# Substitutions in a minibinder against a bacterial cyclophilin-like domain

The binder covered a mixed surface of strands and loops on a bacterial cyclophilin-like domain-containing protein. A tyrosine and a tryptophan lay among arginines and acidic side chains there, alongside exposed backbone groups available for hydrogen bonding.

Target sequence: MFKPALLALASLAAVPFWSISADTGGIKVKITTGNQVMTATFYNNATTRELISRFPLTLPMEDLYNREMCYRFPEALPANELQTSGYEVGDIVYWAPRHSFVIMYEQNGERISNLQKIGRIHSGVGVFRHTGNADVTFEVAN

Starting minibinder, 64 residues: MMTKKERHKEKARKAVVLLKKQIKLLKKEREKERKEKGKASPETEHAIAGNESELKRTLNYLKP

In silico complex, binder last:
């Protein structure tokens, strides 16, 4: 049985980018705010597929809790791997109760319920300690 | 003078006030729906639960 070649792995052959995730260990995402550029890897799940289908996105993110940049979608995203967990600095997550798309730039030890893991920024997330509220652009990286 | 942490604590205190007001309004809407329609809408229940979750997290952030 042949799977979509470029990005193949083991899923229903519904979309090409799903195969990319399996072959590359995730989808590379470019994150830009002001003159700062970061790269991240997005995992392969229902939430990330929905997010990537909307890229490129520029989101007005709010700096909250001395810990996170947050944008709340008007409608819930699909999320089928919700869990209660801690997080690491650099994590990108979706918090379902308020439709929240979150970049974690500081560790405060909180365990969070209803959390869908999205991805992880490889380096440079510390810039958000100093930006305040900011527009953040997300796009598939080459 | 005021640090980022202090500014965010003040923002959180203001958010607690607004969240409590919003929850109160949503609970009044839920009561109205129960009286008029026999049950609360799923949308109103979801909004109450989400705002209550946010309130709990905001209060936890404010703990000394």
């Amino acid at each position: 049985m042949f799977k979509p070649a470029l990005l193949a792995l083991a899923s229903l052959a519904a979309v090409p980018f799903w195969s990319i995730s399996a072959d590359t260990g995730g989808i590379k995402v470019k994150i830009t705010t002001g003159n700062q550029v970061m790269t991240a890897t997005f995992y392969n799940n229902a939430t990330t597929r929905e997010l990537i289908s909307r890229f490129p996105l520029t989101l007005p993110m709010e700096d909250l809790y001395n810990r996170e940049m947050c944008y709340r979608f008007p409608e819930a995203l699909p999320a089928n791997e919700l869990q209660t967990s801690g997080y690491e600095v650099g994590d990108i997550v979706y918090w379902a109760p308020r439709h929240s798309f979150v970049i974690m730039y500081e560790q405060n030890g909180e365990r969070i319920s209803n959390l869908q893991k999205i991805g992880r920024i490889h380096s440079g997330v510390g810039v958000f300690r100093h930006t305040g509220n900011a527009d953040v652009t997300f796009e598939v990286a080459n | 003078m005021m640090t980022k942490k202090e500014r965010h604590k003040e923002k959180a205190r203001k958010a607690v006030v607004l969240l409590k007001k919003q929850i109160k309004l949503l609970k009044k809407e839920r009561e109205k729906e129960r009286k008029e329609k026999g049950k609360a809408s799923p949308e109103t229940e979801h909004a109450i639960a989400g705002n209550e979750s946010e309130l709990k997290r905001t209060l936890n952030y404010l703990k000394p």

In the starting design, Lys4, His8 and Lys11 of the binder's first helix met the target stretch from Asp63 to Asn66. The second helix set Ser53, Glu54, Arg57, Thr58 and Tyr61 against the area around target Tyr65 and Trp95, while its His46 reached target His99. All structures and binding changes were computed rather than measured, and reflect how favorably each variant's predicted interface was judged. Each design was made from the best one up to that point, called the parent, and compared with it.

Design 1. H8N was predicted to be neutral. In the first helix, binder His8 had packed against target Asp63, Leu64 and Asn66 and hydrogen bonded to the Asn66 backbone. Asparagine kept that packing and bonded to Asn66 and the backbone of target Tyr65. A smaller polar side chain apparently did much the same job, and the starting design remained the parent.

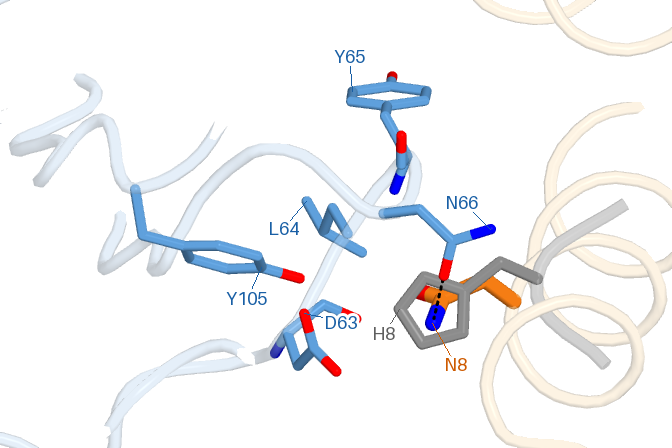
H8N beside target Asp63, Leu64, Tyr65 and Asn66, with the old side chain in gray, the new one in orange and target residues in blue. In every panel, a dashed line is a polar contact in that particular model; the description keeps to bonds found in a majority of the models.

Design 2. K5E+R57M outperformed the parent in silico by a wide margin. Binder Lys5 had only grazed target Asn66, whereas Glu5 hydrogen bonded to it. In the second helix, Arg57 had rested on target Trp95 and formed salt bridges with Glu68 and Glu110, but it also lay near the like charge of target Arg67. Methionine gave up the bridges and packed against both Tyr65 and Trp95 of the target, while binder Glu54 gained packing and a salt bridge with target Arg98. A flexible, uncharged side chain may have suited these rings while relieving repulsion, although neither substitution was tested alone. Both were carried forward.

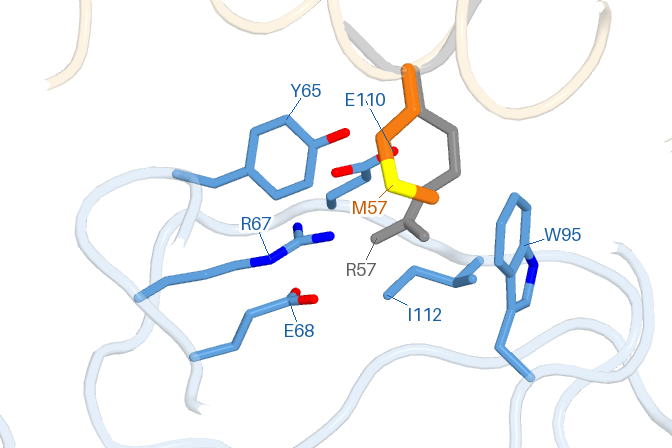
R57M among target Tyr65, Arg67, Glu68, Trp95 and Glu110.

Design 3. With K4W, predicted affinity decreased sharply. Near the start of the first helix, binder Lys4 had formed a salt bridge with target Asp63, packed against Asn66, and hydrogen bonded to Tyr105 and the backbone of Arg129. The variant could not be placed reliably on the target, so its contacts were unknown. A bulky, neutral indole probably could not replace the lysine's charged tip among these polar partners. The parent was kept.

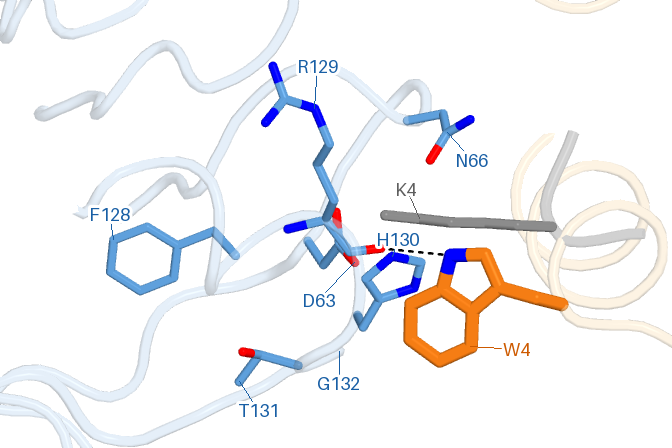
K4W with target Asp63, Asn66 and the stretch from Phe128 to Gly132.

Design 4. E54I+Y61W was predicted to be strongly deleterious. In the second helix, binder Glu54 had paired with target Arg72 and Arg98, hydrogen bonded to Tyr65 and leaned on Trp95. Binder Tyr61 had also rested against target Tyr65. No dependable binding pose emerged for the variant. Isoleucine cannot make a carboxylate's polar contacts, which offered a likely explanation, but the larger ring at position 61 could also have contributed. Neither substitution was retained.

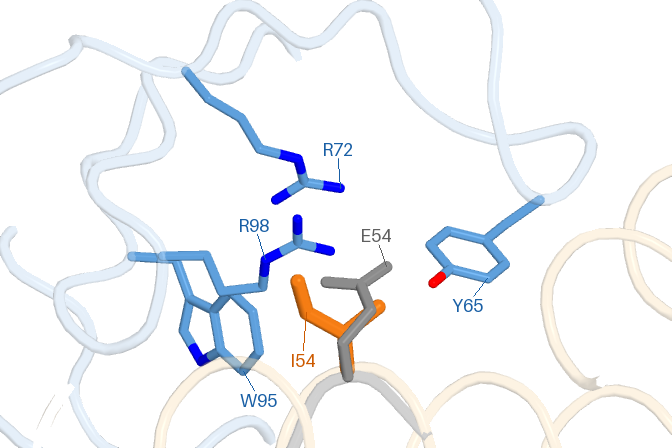
E54I overlaid on the parent's pose, with target Tyr65, Arg72, Trp95 and Arg98.

Design 5. E54Q+Y61L greatly underperformed the parent in silico, and its position on the target was uncertain. Glutamine preserved the approximate shape of binder Glu54 but removed the charge that had complemented target Arg72 and Arg98. Leucine removed the binder ring that had lain against target Tyr65. Either loss could have mattered, and the pair was dropped.

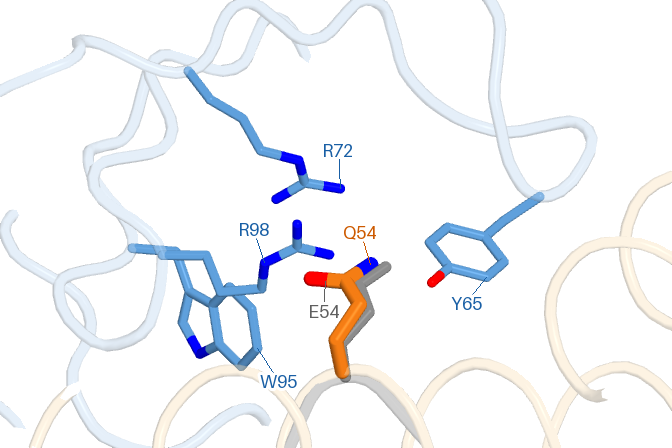
E54Q superimposed on the parent's pose near target Tyr65, Arg72, Trp95 and Arg98.

Design 6. A49W brought a large increase in predicted affinity. Binder Ala49, in the second helix, had made no consistent contact with the target. Tryptophan reached target Ala96 and Pro97 in a loop and Asn114 in a strand. Binder His46 also gained a hydrogen bond to the Pro97 backbone, while binder Lys11 lost a salt bridge with target Glu62. The broad indole probably helped by covering surface that alanine could not reach, and proline rings are common packing partners for aromatic side chains. A49W joined K5E+R57M in the new parent.

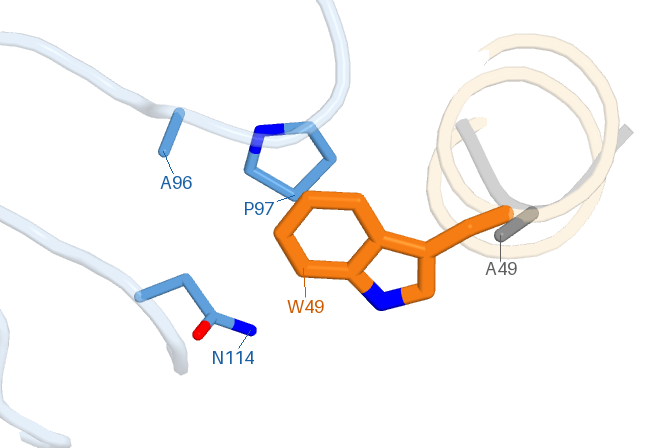
A49W next to target Ala96, Pro97 and Asn114.

Design 7. For K11Q+G50T, predicted affinity fell steeply. Binder Lys11 had hydrogen bonded to the backbone of target Asp63, but Gln11 merely brushed target Leu64. In the second helix, Gly50 had scarcely met target Pro97 and Arg98, and threonine now packed against Arg98. Although some contacts appeared elsewhere, binder His8 and His46 lost their bonds to the target backbone at Tyr65 and Pro97, respectively. The shorter side chain at position 11, the added bulk at position 50, or both may have unsettled the fit. The parent stayed unchanged.

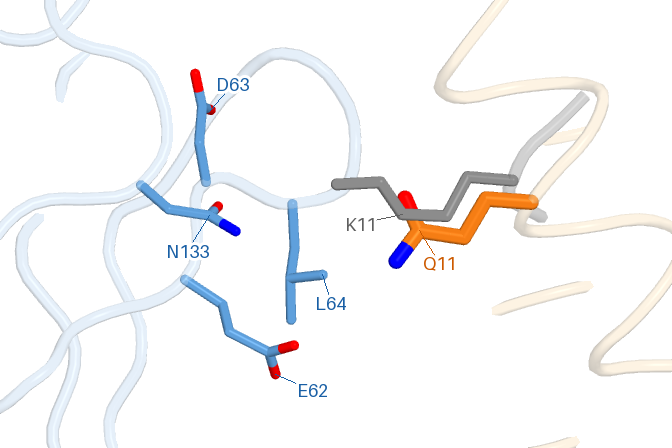
K11Q near target Glu62, Asp63, Leu64 and Asn133.

Design 8. K4E underperformed the parent in silico. The salt bridge from binder Lys4 to target Asp63 gave way to a close approach of negative charges, and the hydrogen bonds to target Tyr105 and the Arg129 backbone disappeared. Binder Lys11 regained its salt bridge with target Glu62, but this apparently did not offset the charge reversal. The substitution was not kept.

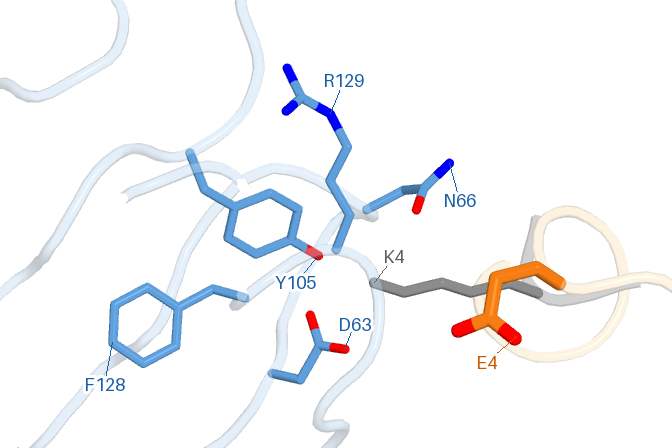
K4E with target Asp63, Asn66, Tyr105, Phe128 and Arg129.

Design 9. E54M was predicted to be highly deleterious, and the complex had no trustworthy pose. Methionine offered a length similar to that of binder Glu54, but no charge for target Arg72 and Arg98 and little ability to hydrogen bond with Tyr65. Because this substitution came alone, it pointed more directly to a need for the carboxylate. Glu54 was retained.

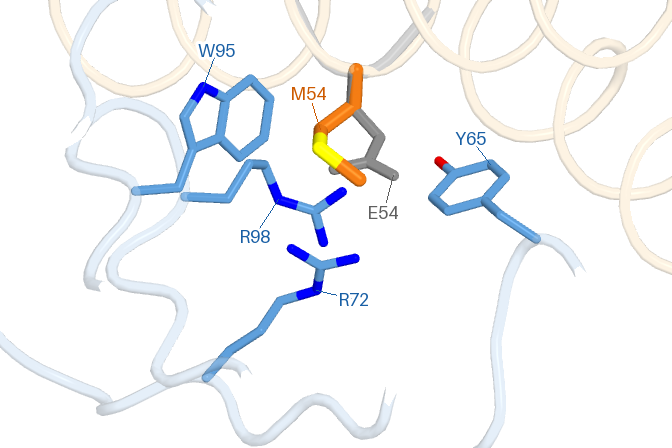
E54M laid onto the parent's pose, showing target Tyr65, Arg72, Trp95 and Arg98.

Design 10. E54D left predicted affinity essentially unchanged. Despite being a methylene shorter, binder Asp54 reproduced the salt bridges with target Arg72 and Arg98, the hydrogen bond to Tyr65, and the packing against Trp95 and Arg98. Charge therefore seemed to matter more here than exact reach. With no clear gain, the parent kept its glutamate.

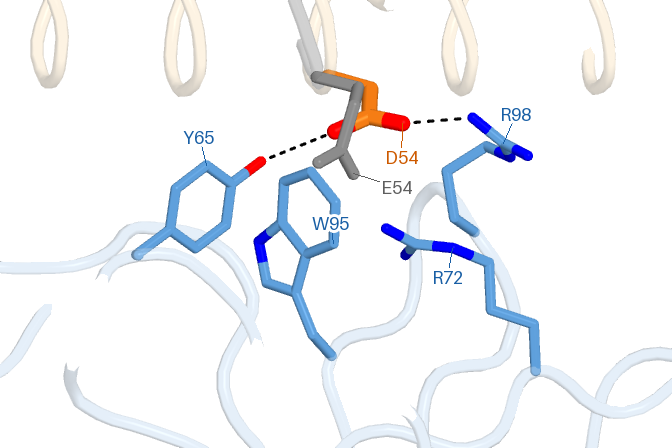
E54D among target Tyr65, Arg72, Trp95 and Arg98.

Design 11. K4Y fell far short of the parent in silico. Binder Tyr4 hydrogen bonded to target Asp63 and the backbone of Gly132, but lacked the lysine's salt bridge and its bonds to target Tyr105 and Arg129. Binder Glu5 also lost its hydrogen bond to target Asn66. New contacts here and elsewhere were seemingly a poor exchange for those organized by the positive charge, and Lys4 stayed.

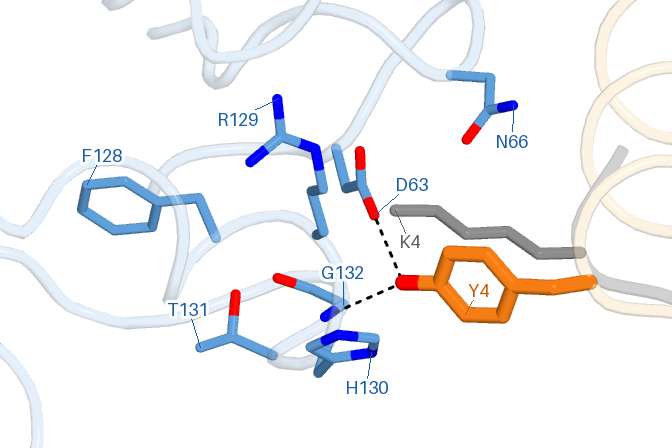
K4Y beside target Asp63, Asn66, Arg129 and Gly132.

Design 12. H8Q+E54Q caused a large decrease in predicted affinity. The variant's placement was too uncertain to show whether binder Gln8 kept the histidine's bonds to the backbone of target Tyr65 and Asn66. Position 8 had tolerated an amide in design 1, so the missing charge at position 54 was the likelier cause, though the effects were not separated. Both substitutions were discarded.

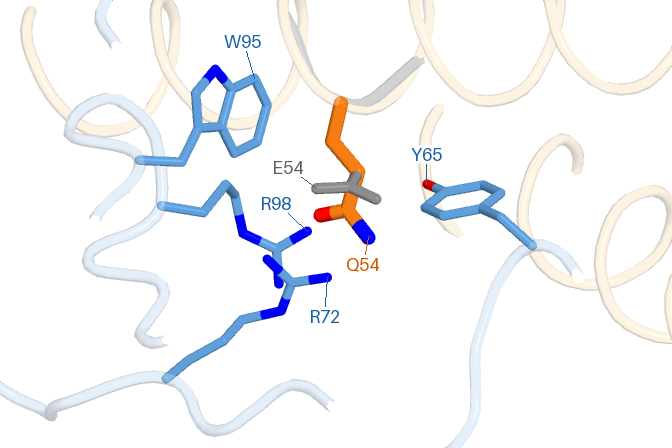
E54Q placed on the parent's pose beside target Tyr65, Arg72, Trp95 and Arg98.

Design 13. E54V underperformed severely in silico and yielded no reliable binding geometry. Valine is short, nonpolar and less favorable in a helix than glutamate. Since the short aspartate had been tolerated, the absence of an acidic partner for target Arg72 and Arg98 was a more plausible explanation than length. The parent was retained.

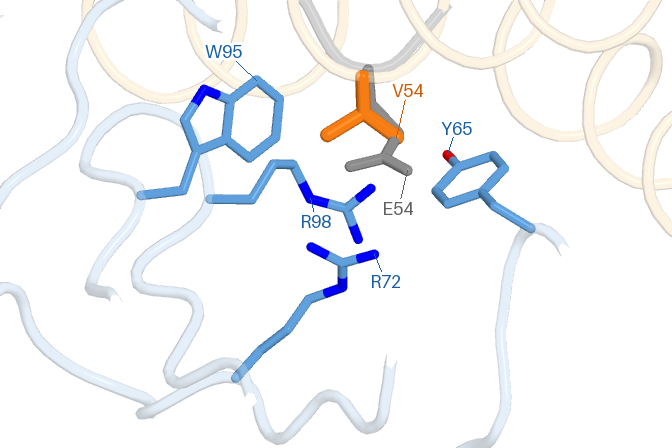
E54V overlaid on the parent's pose among target Tyr65, Arg72, Trp95 and Arg98.

Design 14. L19M performed about as well as the parent in silico. Binder Leu19, in the first helix, had made only glancing contact with target Arg98, and methionine found no consistent partner. Binder Glu54 lost its packing against Arg98 but kept the salt bridge. Position 19 appeared peripheral to the interface, and the leucine was left in place.

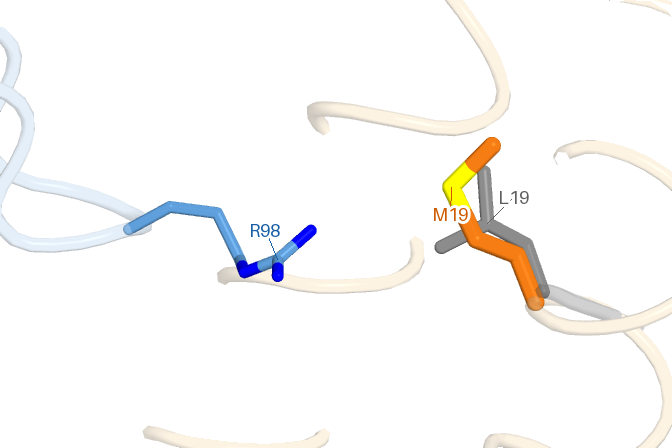
L19M shown with target Arg98.

Design 15. E54F was predicted to be very deleterious. Although target Tyr65 and Trp95 bordered this binder position, the phenylalanine variant settled into no convincing pose. Aromatic rings can stack with other rings and with arginines, but that capacity apparently could not replace the glutamate's salt bridges and hydrogen bond. The substitution was not adopted.

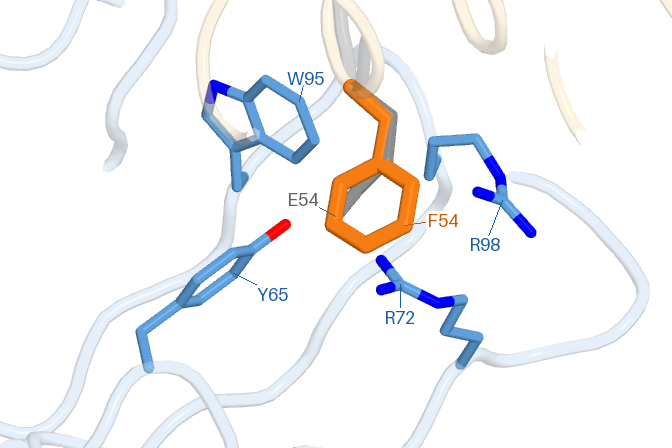
E54F superimposed on the parent's pose, with target Tyr65, Arg72, Trp95 and Arg98.

Design 16. K11R+G50N lowered predicted affinity greatly. Binder Arg11 preserved the hydrogen bond to the backbone of target Asp63. Binder Asn50 packed against target Pro97 and Arg98 and bonded to the Pro97 backbone. However, binder His46 lost its hydrogen bonds to target Pro97 and His99, and binder Glu54 no longer packed against Arg98. As in design 7, a side chain replacing Gly50 may have displaced neighboring contacts, but both designs also altered position 11. Neither substitution was carried forward.

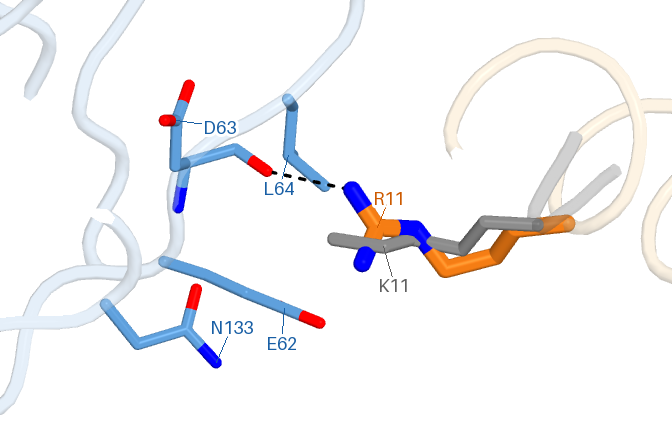
K11R alongside target Glu62, Asp63, Leu64 and Asn133.

Design 17. E54L underperformed the parent in silico by a large margin, leaving the binding pose unresolved. Leucine suits helices well, so poor helix formation was an unlikely explanation. Like the other uncharged replacements for binder Glu54, it presumably left target Arg72 and Arg98 without a complementary charge. The parent was kept.

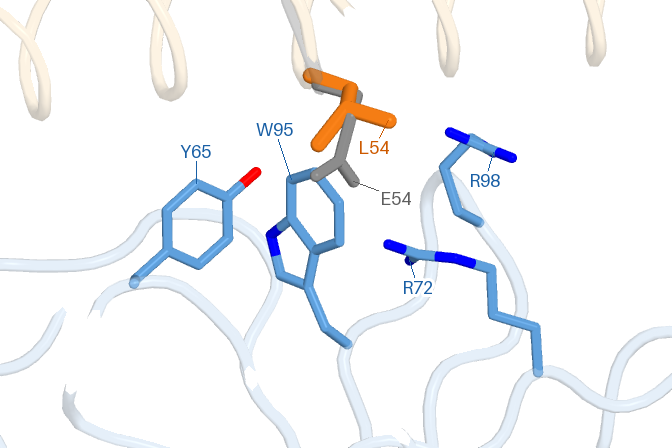
E54L laid onto the parent's pose near target Tyr65, Arg72, Trp95 and Arg98.

The best design overall was design 6, which carried K5E+A49W+R57M. It far outperformed the starting design in silico, and its interface was predicted with confidence.

Final sequence: MMTKEERHKEKARKAVVLLKKQIKLLKKEREKERKEKGKASPETEHAIWGNESELKMTLNYLKP

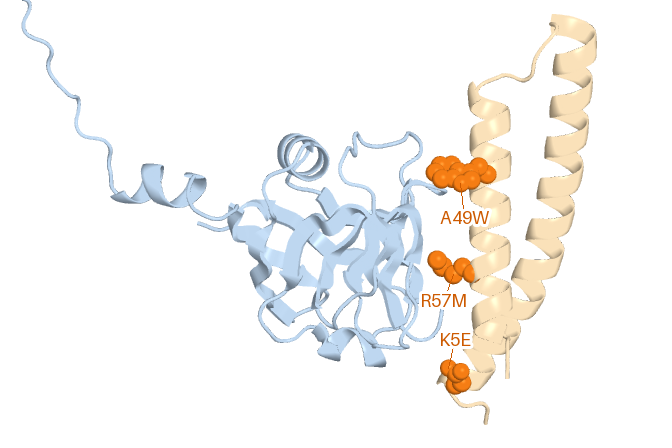
The whole final complex, with the target in pale blue, the binder in pale orange and the side chains of K5E+A49W+R57M as orange spheres.

For this target, the predictions favored an acidic side chain at binder position 54, facing target Arg72, Arg98 and Tyr65. Glutamate and aspartate both served, whereas every design with an uncharged residue there fared much worse. Around that charge, they favored nonpolar packing from the second helix: tryptophan at position 49 against target Ala96, Pro97 and Asn114, and methionine at position 57 against target Tyr65 and Trp95. The methionine's predicted benefit was seen only together with binder Glu5, which bonded to target Asn66. Binder His46, Ser53, Thr58 and Tyr61 completed this face, though none was varied alone.

On the first helix, the predictions favored lysine at position 4, paired with target Asp63, and accepted either histidine or asparagine at position 8 for bonding to the target backbone. They argued against acidic or aromatic residues at position 4, against removing the charge at position 54, and against replacing binder Lys11 and Gly50 together.